# Minibinder design against ribosome-binding factor A

The target was bacterial ribosome-binding factor A.

Target sequence: MNNNKPYSRLERINNQILSIIGDAFIERMPSSEFGLLTISRVKVSSDLRNADIFYTVFNPQKTKKELNIAINKKRKFFRKILSIKMQTKNIPDLSFYYDDTFEYQNHLNELFKKINIK

Starting binder sequence: PSEEEEKALEERRERQILFFKNARKAYMYNFRKRFDEFSEEEREELISLLKEVKEKIKQLKTADPEEMEEIRKEGMRLFSRLWEIVYEEPNQ

Here is the predicted structure of the unmutated complex.
């Protein structure tokens, strides 16, 4: 009997989505127009119905709000790409979120500089 | 440091490596796609910068927190220079 643990299956699906959508960003979201968009993290629901895709941007050419609107307007386009390139019949619905992890760390560093902790 | 602090550090490392890999991949794609638009001097510099990014990715795998921050700063300088070459044309 195969022992299919949901954890390893979810990891594989996360990695496939990360790779496929990452490449689609490079090809379909020109850096000169948006800045350099990258996928930082993917979280697929355990029932495989939804995928939260977190992205970062280097040298943004649009505001965070404009980027998020533009990317999410293409949700169905990106989902279509997944359906073509993934060898699974159940493709999750996509939602895109700005990943502010690097900005948050820079903000903390600037705060600590201002209050002279070090 | 707590187990939670070590886990947070490892997650930060993984995200930084992923960002560097994805950024390098994007610059490689545009370099290949637009190869003929670059001078030989620009091509040589792009290759050198992309090799440096690859080396920073290797260094991140074993970097301590202070080294990770220095690698992040150097990486941002490398990405800024790559951006200038690929997306901006400096005046002669």
């Amino acid at each position: 009997m195969n022992n299919n643990k949901p954890y390893s299956r979810l990891e594989r699906i996360n990695n496939q989505i990360l790779s496929i959508i990452g490449d689609a960003f490079i090809e379909r979201m020109p850096s000169s127009e948006f800045g350099l968009l990258t996928i930082s993290r993917v979280k697929v629901s355990s029932d495989l119905r939804n995928a939260d895709i977190f992205y970062t941007v280097f040298n943004p050419q649009k505001t965070k709000k404009e980027l998020n609107i533009a990317i999410n307007k293409k949700r169905k386009f990106f989902r279509k790409i997944l359906s073509i390139k993934m060898q699974t019949k159940n493709i999750p619905d996509l939602s895109f979120y700005y990943d502010d992890t690097f900005e948050y760390q820079n903000h903390l560093n600037e705060l600590f500089k201002k209050i002279n902790i070090k | 440091p707590s187990e939670e602090e070590e886990k947070a550090l490892e997650e930060r490392r993984e995200r930084q490596i992923l960002f560097f890999k994805n950024a390098r991949k994007a610059y490689m794609y545009n370099f290949r796609k637009r190869f003929d638009e670059f001078s030989e001097e620009e091509r040589e510099e792009l290759i050198s910068l992309l090799k440096e990014v690859k080396e920073k990715i290797k260094q991140l795998k074993t970097a301590d927190p202070e080294e990770m921050e220095e690698i992040r700063k150097e990486g941002m300088r490398l990405f800024s220079r790559l951006w200038e070459i690929v997306y901006e044309e400096p005046n002669q």

Nothing was measured in the lab: every structure and effect described here is a computed prediction.

## Binder W83 and the polar contacts of helix 1

W83L, in the binder's helix 3, made the modelled interaction much weaker. The tryptophan had lain against target S31, G35, F58, N59 and Q61, whereas the leucine variant could not be reliably placed on the target. Leucine is also hydrophobic, but was probably too small to span this patch.

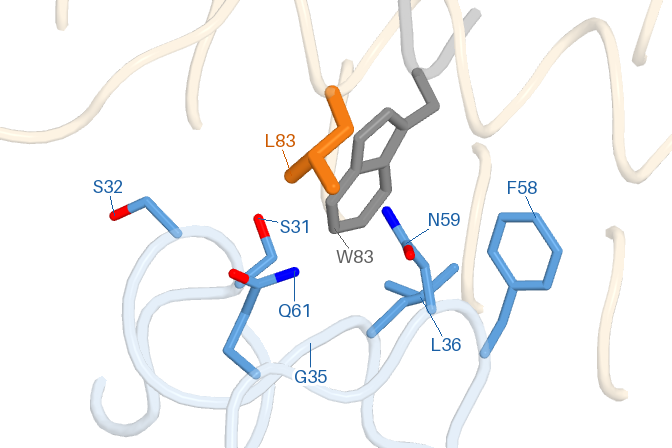
W83L beside target S31, G35, F58, N59 and Q61, with the old side chain gray, the new one orange and target residues blue. These views use one predicted model apiece and draw its polar contacts as dashes; the text goes by what most predictions agree on, which may be fewer bonds.

N22L, in helix 1, was expected to hurt badly. The asparagine had touched target T38 and hydrogen-bonded to the backbone of I39, in a strand. Leucine is similar in size but has no polar group to make that bond, which may explain why no convincing complex emerged.

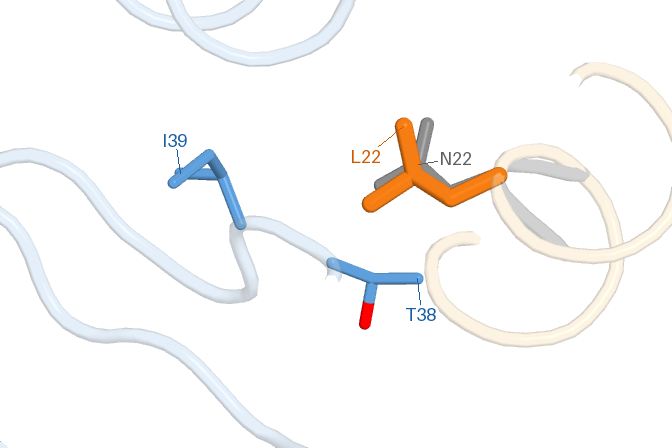
N22L laid onto the earlier design's pose, near target T38 and I39.

With K25E, also in helix 1, the modelled interaction weakened sharply. The lysine had formed a salt bridge with target D23 and rested against I26. Glutamate presumably turned that attraction into repulsion, and the binder's position became uncertain.

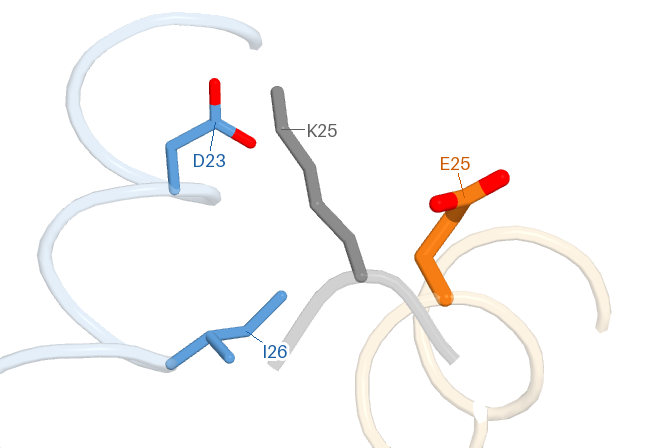
K25E with target D23 and I26.

K25Q was expected to hurt. Glutamine kept the contact with target I26 but lost the salt bridge to D23, suggesting that a long, neutral side chain did only part of the lysine's job.

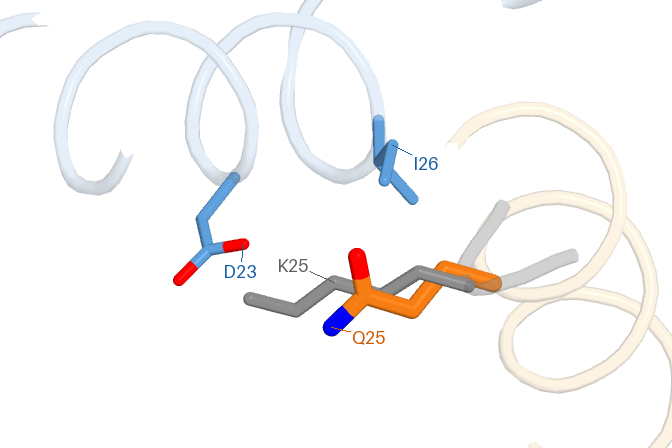
K25Q next to target D23 and I26.

W83Q brought a large drop in the strength of the modelled interaction and left no dependable binding arrangement. Glutamine might seem suited to the polar target residues S31, N59 and Q61, but it lacks the broad ring that had covered them along with F58.

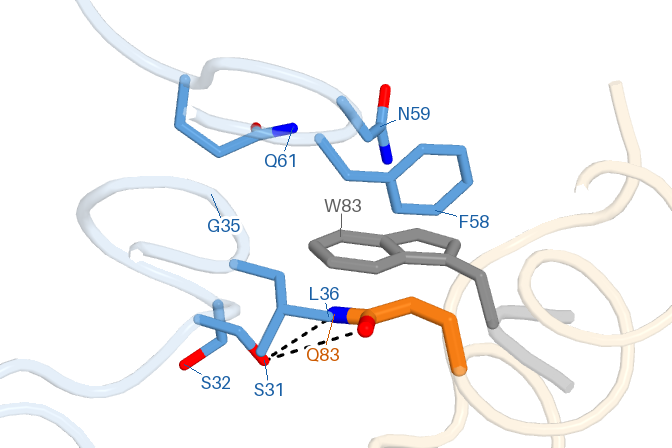
W83Q among target S31, G35, F58, N59 and Q61.

## The face of helix 1

A23P was expected to hurt severely. The binder's alanine had sat against target L36, and with proline the complex could not be modelled with confidence. Proline lacks the backbone NH that a helix needs, so it probably distorted helix 1.

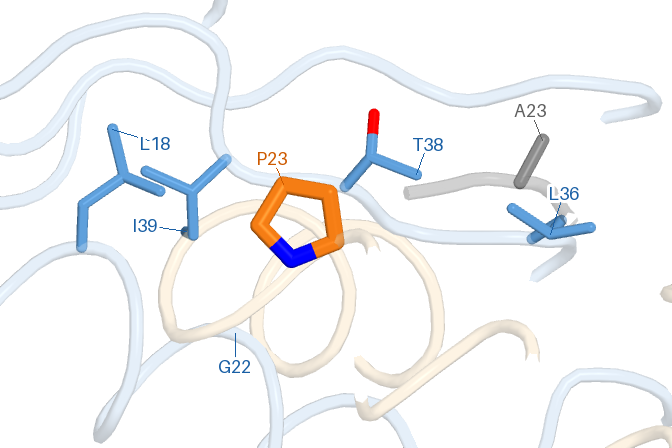
A23P superimposed on the earlier pose, near target L36, T38 and I39.

The modelled interaction became far weaker with L18E. The binder's leucine had packed against the target's own L18 and its S40, while the glutamate variant found no clear position. Burying a charge against a hydrophobic side chain was the likely cost.

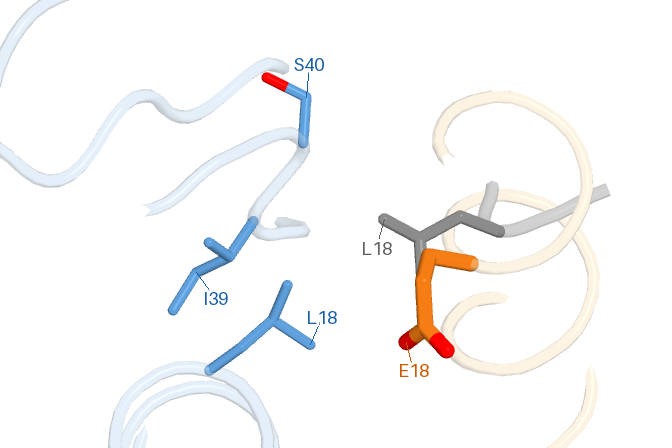
Binder L18E with target L18, I39 and S40.

L18Q weakened the modelled interaction. Glutamine still reached target L18 but no longer touched S40. A neutral amide was apparently easier to accommodate than a charge, though still a poorer partner than leucine.

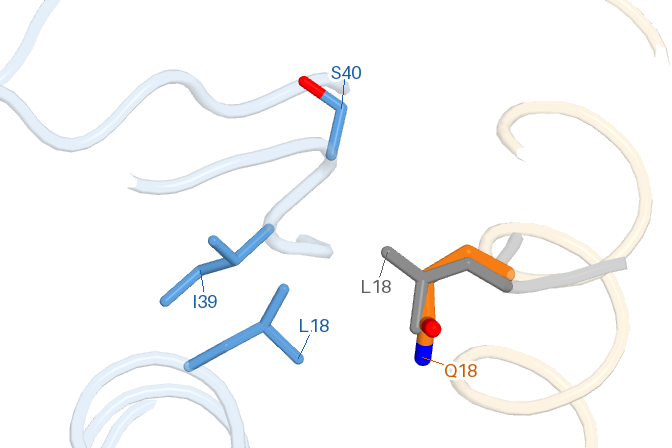
Binder L18Q near target L18, I39 and S40.

K25A was expected to hurt a great deal, and it gave no trustworthy complex. Alanine has neither the charge that had paired with target D23 nor the long chain that had lain against I26. Losing both could explain why it fared worse than glutamine.

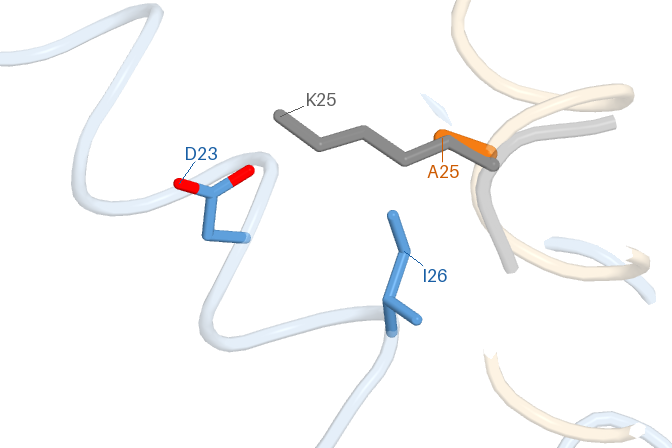
K25A beside target D23 and I26.

A23E left the modelled interaction much weaker. Where alanine had met target L36, the substitution put a larger, charged group, and the binder no longer docked convincingly. Glutamate is comfortable in helices, so crowding or charge burial was a likelier cause than a damaged backbone.

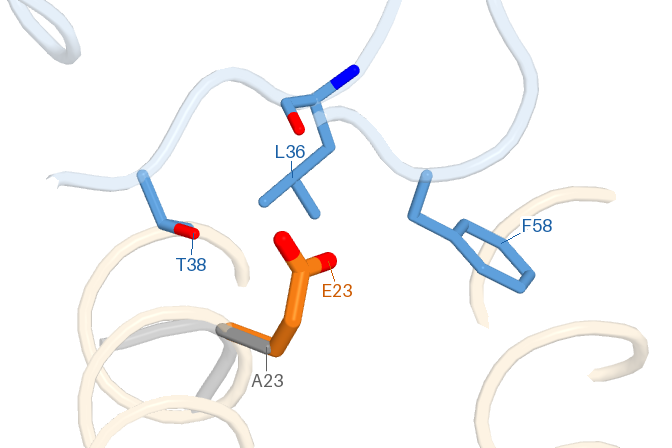
A23E placed on the earlier pose, with target L36, T38 and F58.

Y27W was expected to hurt. The binder's tyrosine had packed against target L36, but tryptophan only grazed it. The larger ring seemed to fit the available space less well.

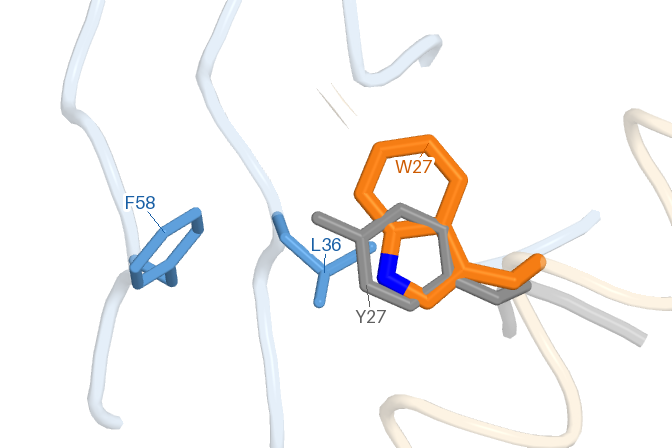
Y27W with target L36 and F58.

## Helix 3 and the contacts with target L36 and D23

W83N greatly weakened the modelled interaction, leaving the binder's placement unresolved. Short, polar asparagine was unlikely to reach from target S31 across to F58 and Q61 as tryptophan had. Together with the leucine and glutamine variants, it pointed to a need for a large, flat side chain.

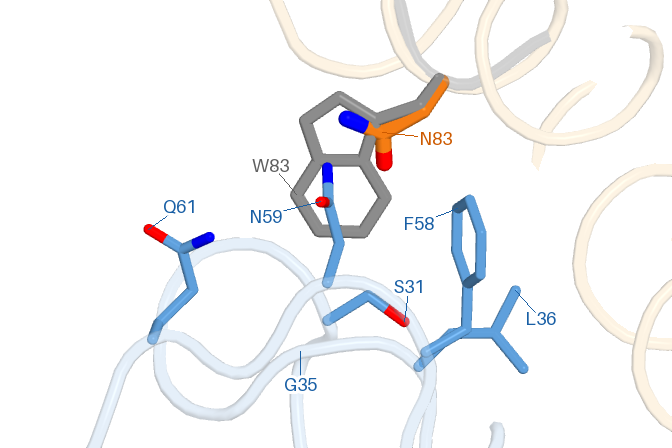
W83N overlaid on the earlier pose, near target S31, G35, F58, N59 and Q61.

K73E, in helix 3, was expected to help. Neither the lysine nor the glutamate made a lasting contact with the target, so the contacts did not explain the gain. This variant replaced the starting binder as the best design so far, and K73E was carried forward.

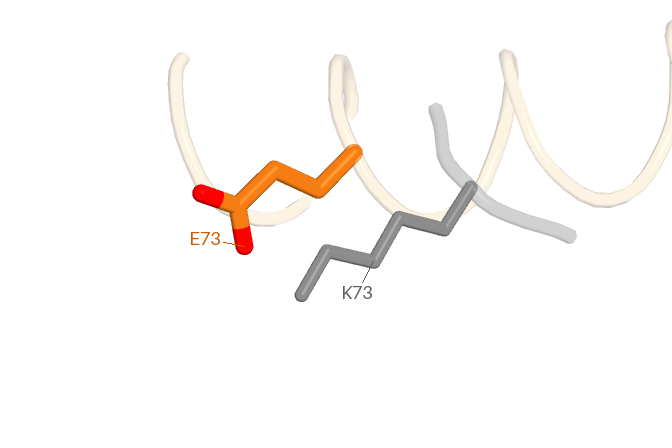
K73E, with no target residue close enough to be drawn.

Y27S made the modelled interaction far weaker than in the K73E design. Serine kept a hydroxyl but removed the ring that had rested on target L36, and no reliable complex was found. With tryptophan also unfavorable, the position appeared to need a ring of about tyrosine's size.

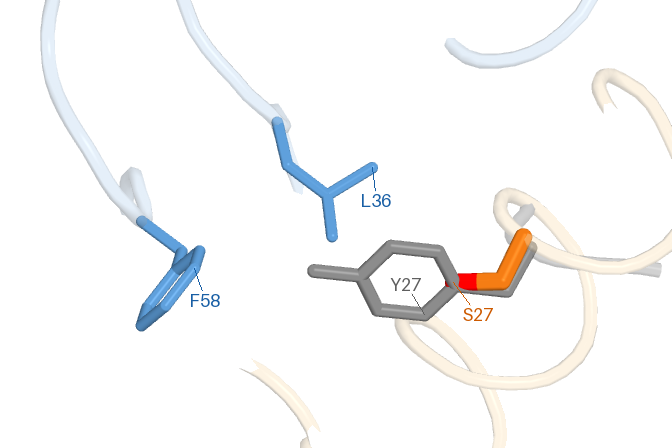
Y27S near target L36 and F58.

K25Q, this time added to the K73E design, was expected to hurt badly. Once again, glutamine stayed against target I26 while the salt bridge to D23 disappeared. The penalty was larger than in the starting binder, for reasons these contacts did not reveal.

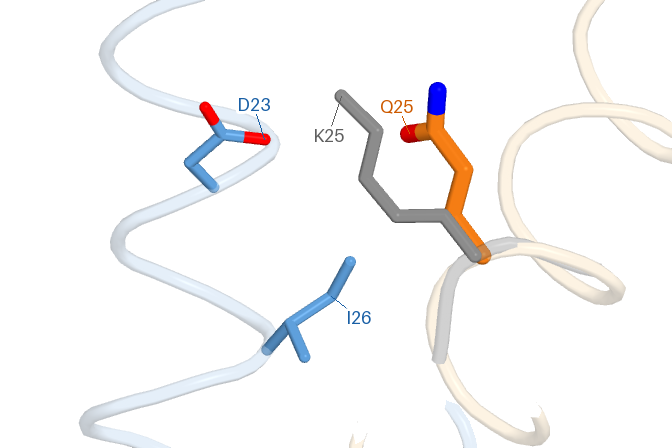
K25Q in the K73E design, with target D23 and I26.

## Around target F58 and T38

F79Y, in helix 3, produced a much weaker modelled interaction. Both rings packed against target F58, so the contacts alone did not account for the loss. One possibility is that the added hydroxyl was poorly accommodated in a snug, nonpolar spot.

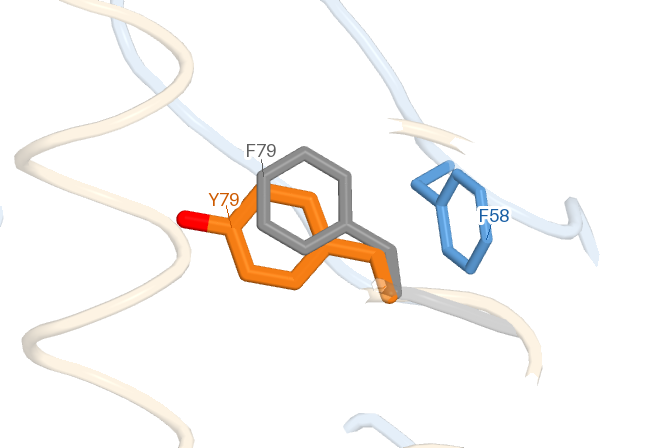
F79Y beside target F58, with the old binder laid onto the new pose.

F19L, in helix 1, was expected to hurt substantially. In the best design so far, the phenylalanine touched target T38, F58 and F102. Leucine kept T38 and F102 but lost F58, and binder A23 and A26 also came away from target L36. The aromatic ring therefore seemed to help seat the neighboring stretch of helix.

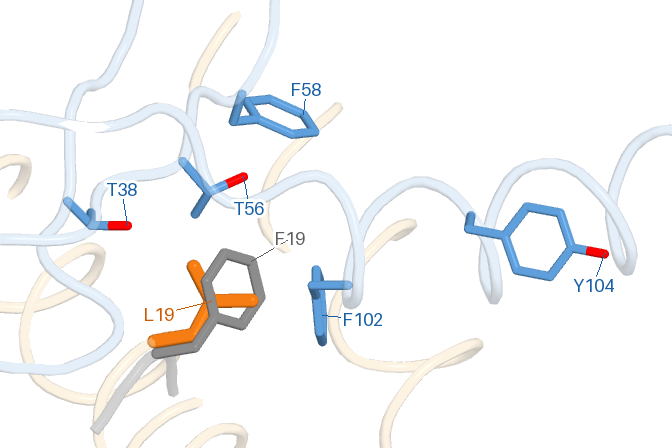
F19L among target T38, F58, F102 and Y104.

N22Q made the modelled interaction much stronger. In the K73E design, the asparagine touched only target T38 and lacked the hydrogen bond seen in the starting binder. Glutamine packed against both T38 and I39 and bonded to the I39 backbone. Its extra methylene probably brought the amide within easier reach of the strand, offering a bond that leucine could not. A close approach between two positive charges, binder R15 and target R41, also went away. The substitution was kept.

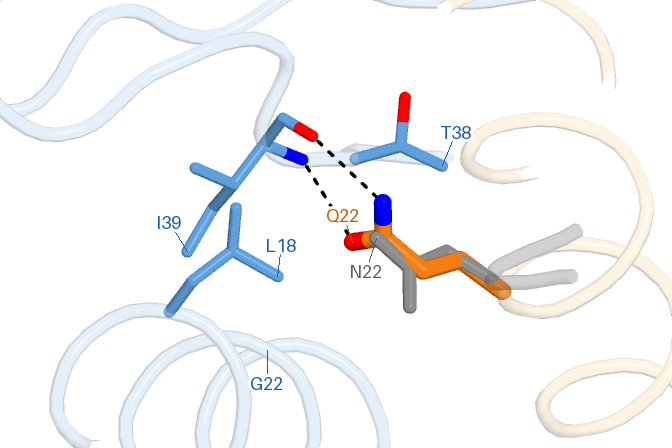
N22Q with target L18, G22, T38 and I39.

## The resulting interface

The best design overall carried N22Q and K73E. Its complex was predicted with confidence, and its modelled interaction was far stronger than that of the starting binder.

Final binder sequence: PSEEEEKALEERRERQILFFKQARKAYMYNFRKRFDEFSEEEREELISLLKEVKEKIKQLKTADPEEMEEIREEGMRLFSRLWEIVYEEPNQ

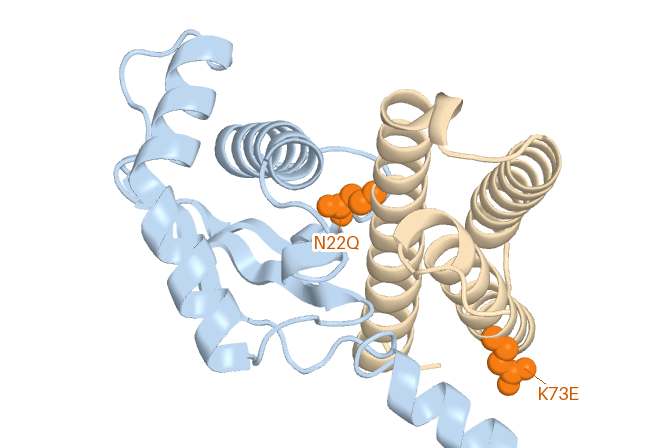
The whole final complex, with the target pale blue, the binder pale orange and the side chains that differ from the start shown as orange spheres.

In this complex, binder R15 formed a salt bridge with target D99 and a hydrogen bond with T101, while binder F19, F20, R72 and M76 touched target Y104. Of these binder positions only F19 was varied, so the importance of the others remained untested.

## What the predictions favor

The predictions favored a binder that surrounds target F58 with aromatic side chains: phenylalanine at positions 19 and 79, and tryptophan at 83, whose ring also covered the neighboring target residues S31, G35, N59 and Q61. Along helix 1, they favored hydrophobic leucine at 18 against target L18, and a small alanine at 23 and a tyrosine at 27 against target L36.

The preferred polar partners were a long amide, glutamine, at binder position 22 for the backbone of target I39, and a positive lysine at 25 for target D23. Glutamate at binder position 73 was also favored, without any steady contact to explain it.

The substitutions to avoid, on these predictions, were smaller side chains at 19, 27 or 83, a bulkier ring at 27, an added hydroxyl at 79, polar or acidic groups at 18, proline or glutamate at 23, a nonpolar side chain at 22, and any loss of the positive charge at 25.